# Tuning a nanobody against a Vibrio phage lytic transglycosylase

A phenylalanine on a loop, next to a largely nonpolar patch of helices, is the landmark of this binding site. It belongs to the target, phage membrane-bound lytic murein transglycosylase E from Vibrio.

The target sequence, which may be one domain of the protein: MPPELVIAVITQESRFEAHAQSPKGAKGLMQLMDINSVGIDPFDVDSNVGRGTALLARLLNQYDDVRLALAAYNAGEGNVRKYGGIPPFKETQHYVSRVVAHYEQLK

The starting nanobody: EVQLVESGGGLVQPGGSLRLSCAASGRTSSVILMGWYRQAPGKGRELVAGINPYGNTAGYADSVKGRFTISRDNAKNTLYLQMNSLRPEDTAVYYCAFFALNPDNPSNPTYLYWGQGTLVTVSS

Structure prediction before any mutation:
Amino acid sequence: MPPELVIAVITQESRFEAHAQSPKGAKGLMQLMDINSVGIDPFDVDSNVGRGTALLARLLNQYDDVRLALAAYNAGEGNVRKYGGIPPFKETQHYVSRVVAHYEQLK
Amino acid sequence: EVQLVESGGGLVQPGGSLRLSCAASGRTSSVILMGWYRQAPGKGRELVAGINPYGNTAGYADSVKGRFTISRDNAKNTLYLQMNSLRPEDTAVYYCAFFALNPDNPSNPTYLYWGQGTLVTVSS
Repeated sequence: MPPELVIAVITQESRFEAHAQSPKGAKGLMQLMDINSVGIDPFDVDSNVGRGTALLARLLNQYDDVRLALAAYNAGEGNVRKYGGIPPFKETQHYVSRVVAHYEQLK
Repeated sequence: EVQLVESGGGLVQPGGSLRLSCAASGRTSSVILMGWYRQAPGKGRELVAGINPYGNTAGYADSVKGRFTISRDNAKNTLYLQMNSLRPEDTAVYYCAFFALNPDNPSNPTYLYWGQGTLVTVSS
């Protein structure tokens, strides 16, 4: 897992604010949804980043493509399967573009 | 391994300022987040500020926003916390913490490194 990718994701998700919460209920530095934070406090930095990094690593392994892994992280794996790739959601397309651009700048 | 040494704590009157420093040594290439925690007597540790390793994006606890500033001097490998408008509620031991990726453990993919802490007392 490249550290630069994780830094780019944290920046886009929360701008390094540990108590960030979205209107849809995503929480913490890596904006975990409830299904990804079972058994932890999602506002605890160590637990949030550990779980989010583990999720991102699994998605990278599953898709073997940074853009698809980021799309699955943002929109859910179900939407990536449904659309056969990056879903036609403006939010998800902007997310993938911004994280990739940031990641490439940090590399 | 990362080694962290905090300094700059002390006694200050309410409304005063202090600047904490955290000198880092060792291999920091896998660090993804740096932060300052504090622990008041009888309470748990809380993150007060976090910053990316490049020093350009920082987040703060609501209790310190507008009063505390986290920053990093990349040339000196040093993390700072500027604390202004201090209140008695800010009295705590302040800890520097670095979070790094652990490539050898996919189940727990991060390491957490702590300093030994520096005491800040805000009192009349």

In the starting complex, the binder's CDR1 and CDR2 loops gather around that phenylalanine, Phe16, and the target's first helix, while CDR3 lies along target residues Val45 to Ala54. Numbering runs sequentially along each chain and follows no antibody scheme. Structures and outcomes are computed rather than measured, with each mutation judged by how its predicted interface is rated.

1. What does Thr110Asn do in the binder's CDR3, where threonine only grazes the target's Asp46, Val49 and Gly50? Predicted binding is weaker than for the starting design. Asparagine brushes the same residues, but the binder's neighbouring Pro109 loses contact with target Ala54. Threonine's branched side chain may help hold this loop in shape.

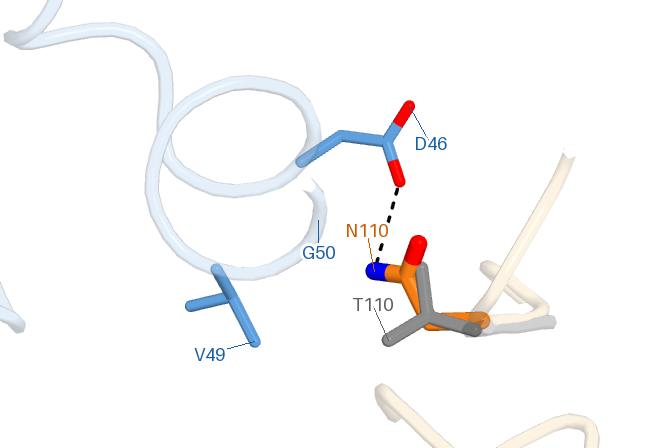
Binder mutation Thr110Asn, with the old side chain in gray, the new one in orange, and target residues Asp46, Val49 and Gly50 in blue. These views use one predicted model apiece and draw its polar contacts as dashes; some don't hold up in repeat predictions, and the text doesn't count them.

2. How does Ala58Thr fare in CDR2, where alanine lies just within reach of the target's Arg15 and Phe16? This candidate ranks worse. Threonine adds only a faint touch on target Glu17, and the contacts do not explain the decline.

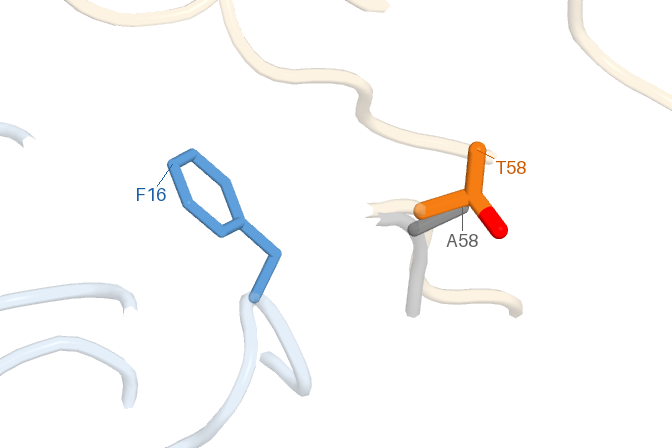
Ala58Thr beside the target's Phe16.

3. Asn52 in CDR2 rests against the target's Phe16, so what comes of Asn52Leu? Predicted binding is much weaker. Leucine keeps Phe16 and reaches target Ile7 and Thr11, but the binder's Thr57 comes off the Phe16 ring. The bulkier, nonpolar side chain probably disturbs how CDR2 sits around it.

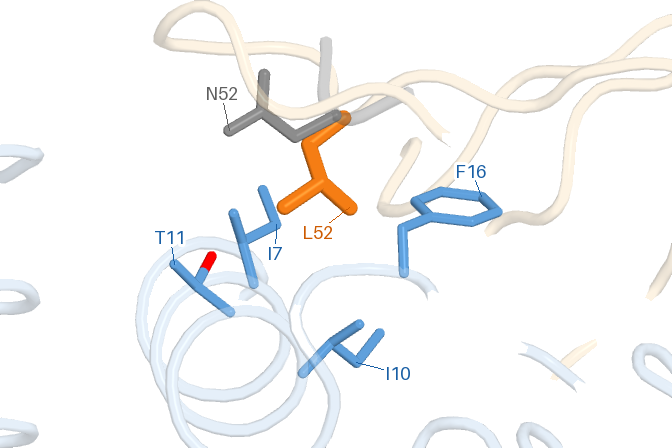
Asn52Leu among the target's Ile7, Ile10, Thr11 and Phe16.

4. What about Ile32Met in CDR1, where isoleucine nestles against Pro3, Val6 and Ile7 of the target's first helix? The candidate ranks far worse. It cannot be placed reliably on the target, so its contacts are unknown. Flexible methionine may lack the defined shape that seats isoleucine on the helix.

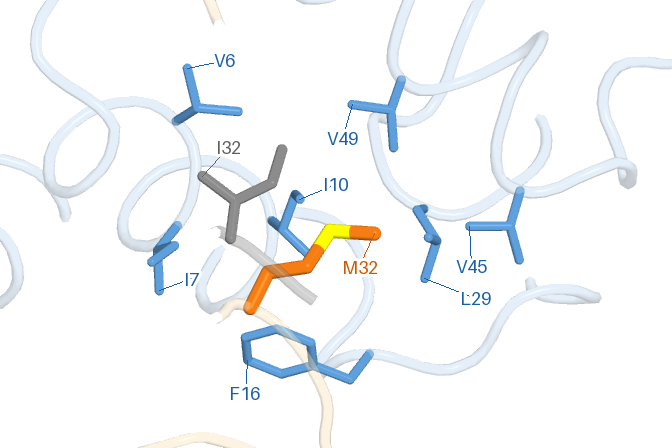
Ile32Met with the target's Val6, Ile7, Ile10, Phe16, Leu29, Val45 and Val49.

5. Can the same spot, against target Pro3, Val6 and Ile7, take the charge of Ile32Glu? The mutation is expected to hurt badly. Again no trustworthy arrangement of the complex emerges. A likely reason is that glutamate would have to shed water against side chains that offer it no polar partner.

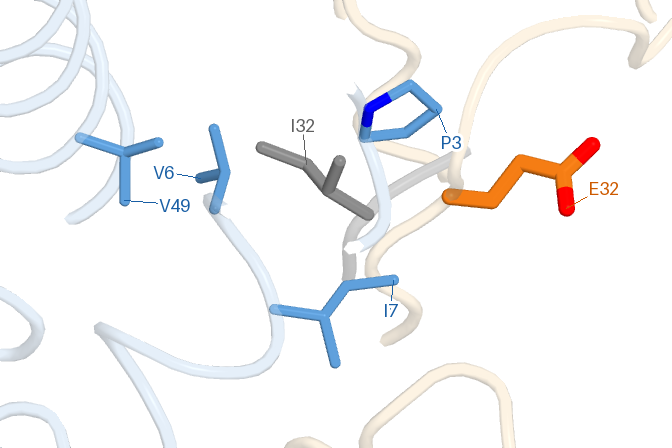
Ile32Glu laid onto the earlier design's pose, with the target's Pro3, Val6, Ile7 and Val49.

6. Next door in CDR1, Leu33 leans on the target's Phe16 and Leu29, so how does Leu33Asn compare? It makes a far poorer predicted binder, with no dependable position on the target. Asparagine is close to leucine in size, which suggests that its polarity is the problem on this greasy surface.

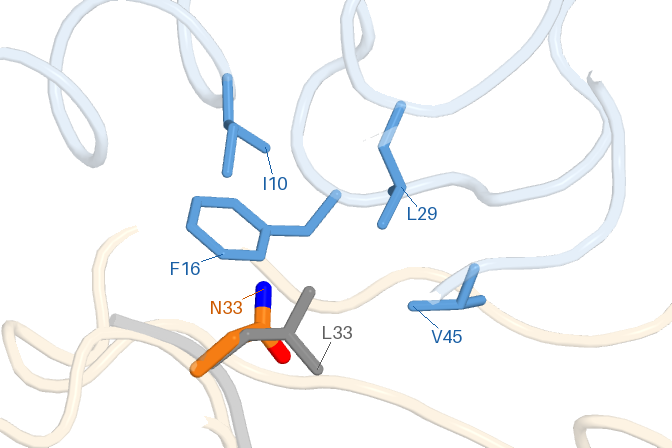
Leu33Asn laid onto the earlier design's pose, with the target's Ile10, Phe16, Leu29 and Val45.

7. What follows from Leu112Thr in CDR3, where leucine merely brushes the target's Asp46? Predicted binding is stronger, and this candidate replaces the start as the running best. Threonine forms a hydrogen bond to Asp46, and the binder's Thr110 settles onto target Val49 and Gly50, although the salt bridge from binder Lys65 to target Glu17 drops out. A hydroxyl is plausibly a better neighbour for a carboxylate than a hydrocarbon is.

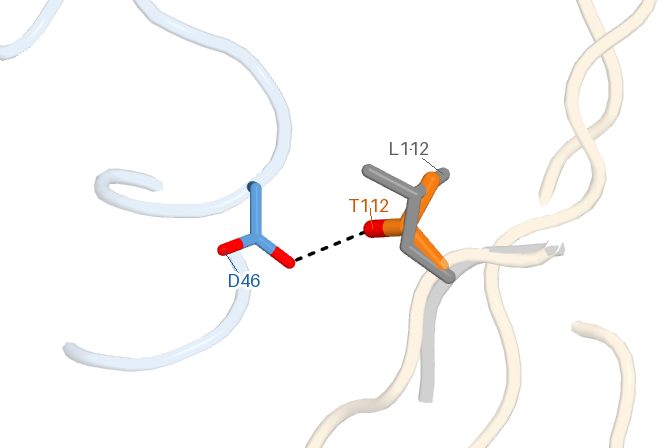
Leu112Thr next to the target's Asp46.

8. Does Ser30Asp matter in CDR1, where serine has only glancing contact with the target's Pro3? The candidate ranks about level with the running best and is not kept. Aspartate touches Pro3 just as lightly, so its charge probably stays in solvent.

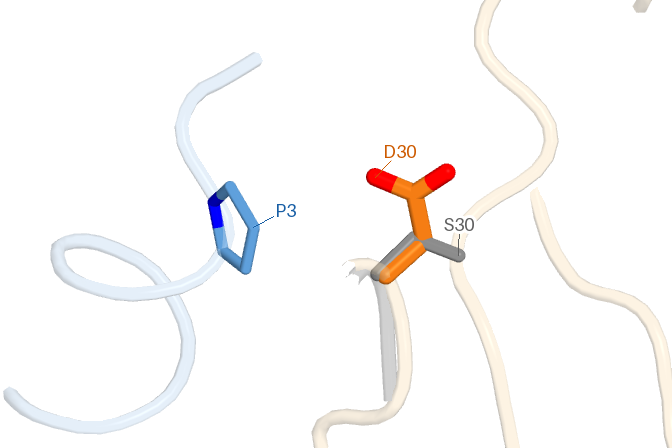
Ser30Asp near the target's Pro3.

9. How does the isomer swap Ile32Leu play out against the target's Pro3, Val6 and Ile7? The result is a poorer predicted binder. Leucine holds Pro3 and Val6 but lets go of Ile7, and the binder's Leu101 loses target Val6. With size and greasiness unchanged, shape is the likely cause.

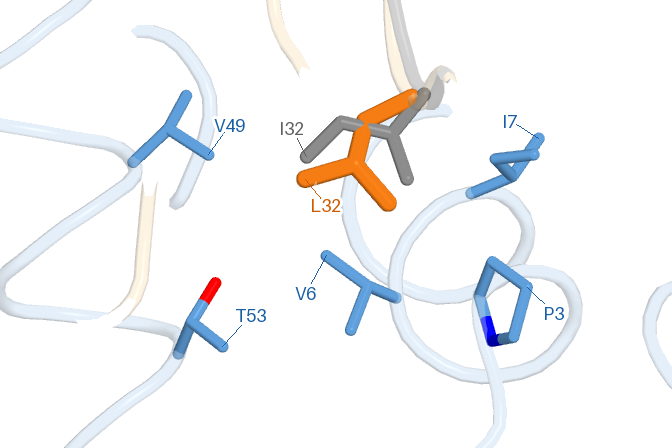
Ile32Leu with the target's Pro3, Val6, Ile7, Val49 and Thr53.

10. In the running best, Leu33 contacts the target's Phe16, Leu29 and Val45, so what does Leu33Met do? It is expected to help, and it joins Leu112Thr in the running best. Methionine meets the same residues, so the contacts alone do not explain the gain. Its unbranched, still nonpolar chain may mould to them more comfortably.

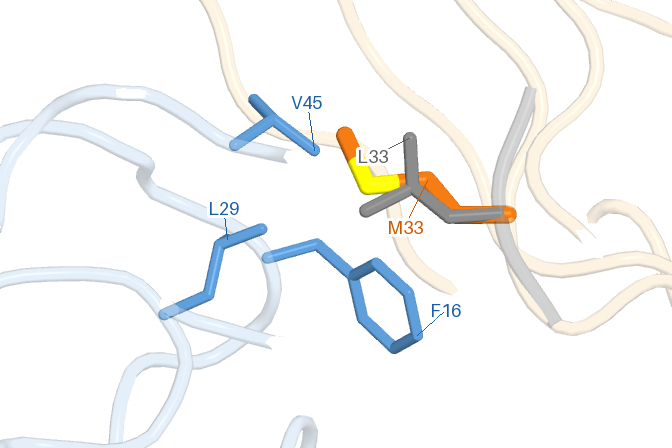
Leu33Met with the target's Phe16, Leu29 and Val45.

11. With those mutations in place and the binder's Asn52 still on target Phe16, does Asn52Leu behave differently? Once more it ranks far worse. Leucine contacts target Ile7 and Phe16, while binder Tyr60 loses a backbone hydrogen bond to target Glu17 and binder Thr110 slips off target Val49. Such scattered losses suggest that accommodating leucine shifts the binder's seating.

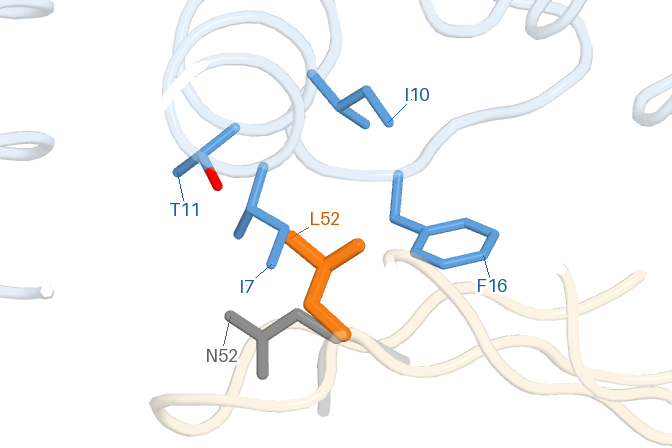
Asn52Leu with the target's Ile7, Ile10, Thr11 and Phe16.

12. What is the effect of Phe99Leu in CDR3, where the ring lies against the target's Val45 and Asp46? This candidate is a better predicted binder and becomes the running best. Leucine sits on target Val49 instead, while target Val45 loses the binder's Met33 and gains its framework residue Leu47. The smaller side chain may let this helix settle more snugly against the nanobody.

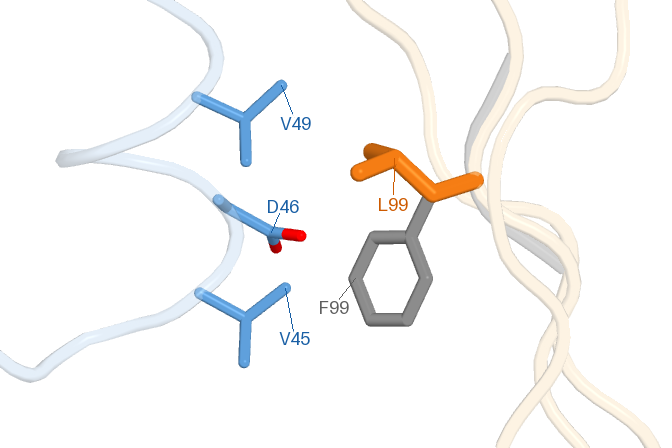
Phe99Leu with the target's Val45, Asp46 and Val49.

13. Back where the binder's Ser30 skims target Pro3, what does Ser30Asn bring? Predicted binding is essentially unchanged, and serine stays. Asparagine makes the same marginal contact, consistent with a position on the rim of the interface.

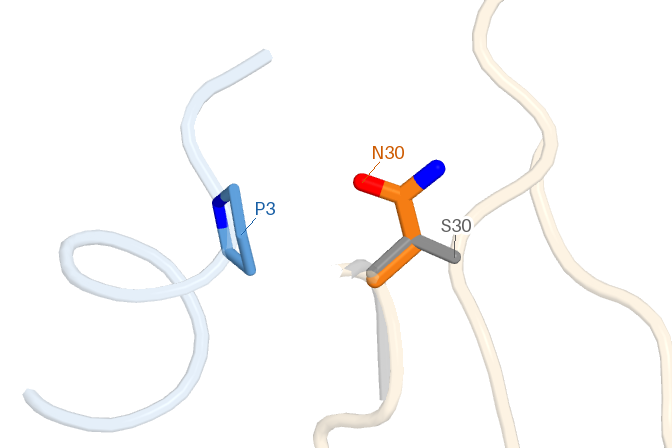
Ser30Asn near the target's Pro3.

14. Now that the binder's Thr110 rests on target Val49 and Gly50, how does Thr110Trp fare? Predicted binding is much weaker. Tryptophan keeps those partners, but binder Leu101 loses target Met1, binder Pro109 loses target Gly50, and the backbone hydrogen bond from binder Tyr60 to target Glu17 disappears. The large ring probably wedges the surfaces apart.

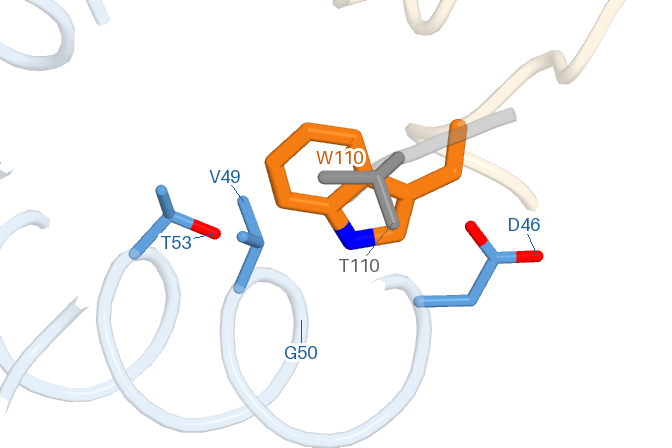
Thr110Trp with the target's Asp46, Val49, Gly50 and Thr53.

15. What happens when Ile32Phe puts a ring where isoleucine meets the target's Pro3, Val6 and Ile7? The candidate ranks about the same, so isoleucine is retained. Phenylalanine gives up Pro3, keeps Val6 and Ile7, and reaches target Ile10 and Val49. In CDR3, Thr110 gains target Thr53, while Leu99 and Pro109 lose target Val49 and Gly50, respectively. The gains and losses appear to cancel.

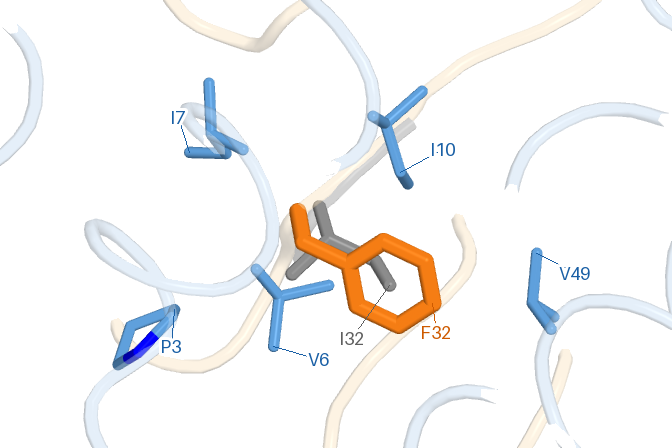
Ile32Phe with the target's Pro3, Val6, Ile7, Ile10 and Val49.

16. What does Ser29Glu change in CDR1, where serine scarcely reaches the target's Pro3? Predicted binding holds about steady, and the mutation is not carried forward. Glutamate is no more engaged with Pro3 and presumably faces mostly water.

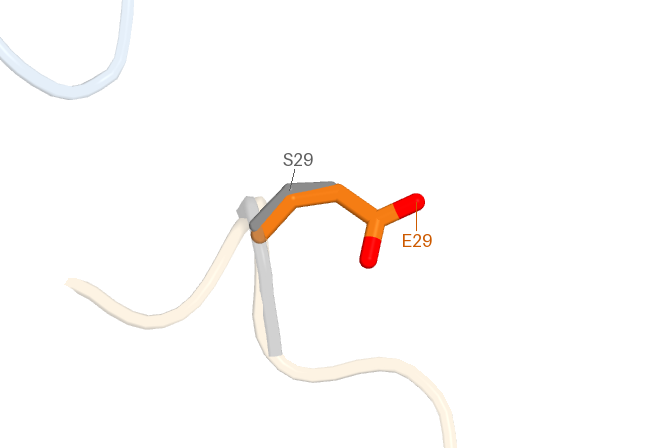
Ser29Glu, with no target residue close enough to be drawn.

The best design overall is candidate 12, which combines Leu33Met, Phe99Leu and Leu112Thr. It ranks far better than the start, and its interface is predicted with confidence.

Its sequence: EVQLVESGGGLVQPGGSLRLSCAASGRTSSVIMMGWYRQAPGKGRELVAGINPYGNTAGYADSVKGRFTISRDNAKNTLYLQMNSLRPEDTAVYYCAFLALNPDNPSNPTYTYWGQGTLVTVSS

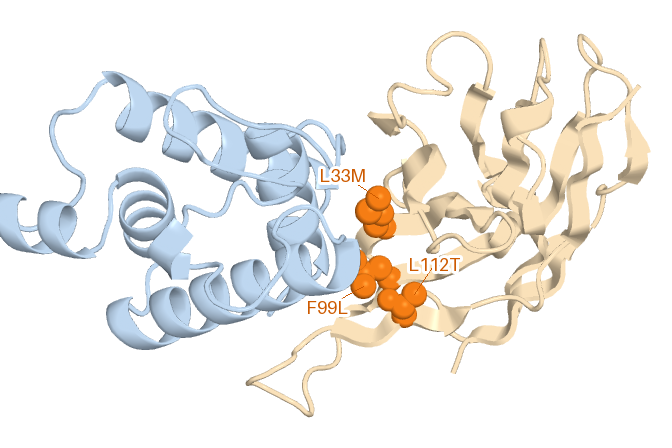
The whole final complex, with the target in pale blue, the binder in pale orange, and the side chains that differ from the start as orange spheres.

So what does this target want from a binder? The predictions favor a nonpolar core of carefully matched shapes. Binder position 32 does best with isoleucine or phenylalanine, which both reach target Val6 and Ile7. Position 33, against target Phe16 and Leu29, favors methionine over leucine, and position 99 favors leucine, lying on target Val49, over phenylalanine.

Around that core, the predictions favor compact polar side chains on the binder: Asn52 against target Phe16, Thr110 on target Val49 and Gly50, and Thr112 hydrogen bonding to target Asp46. The binder's Leu47, Pro53, Tyr54, Thr57, Leu101 and Pro109 add further contact, and both Tyr60 and Lys65 engage target Glu17 in the final model, with the salt bridge present again. These supporting positions are never varied, so their preferences remain open.

The mutations tried at binder positions 29 and 30 make little difference. The predictions argue against methionine, leucine or glutamate at 32, asparagine at 33 or 110, and threonine at 58. They also strongly disfavor the added bulk of leucine at 52 and tryptophan at 110, where the new side chain keeps or extends its own contacts while other parts of the binder lose theirs.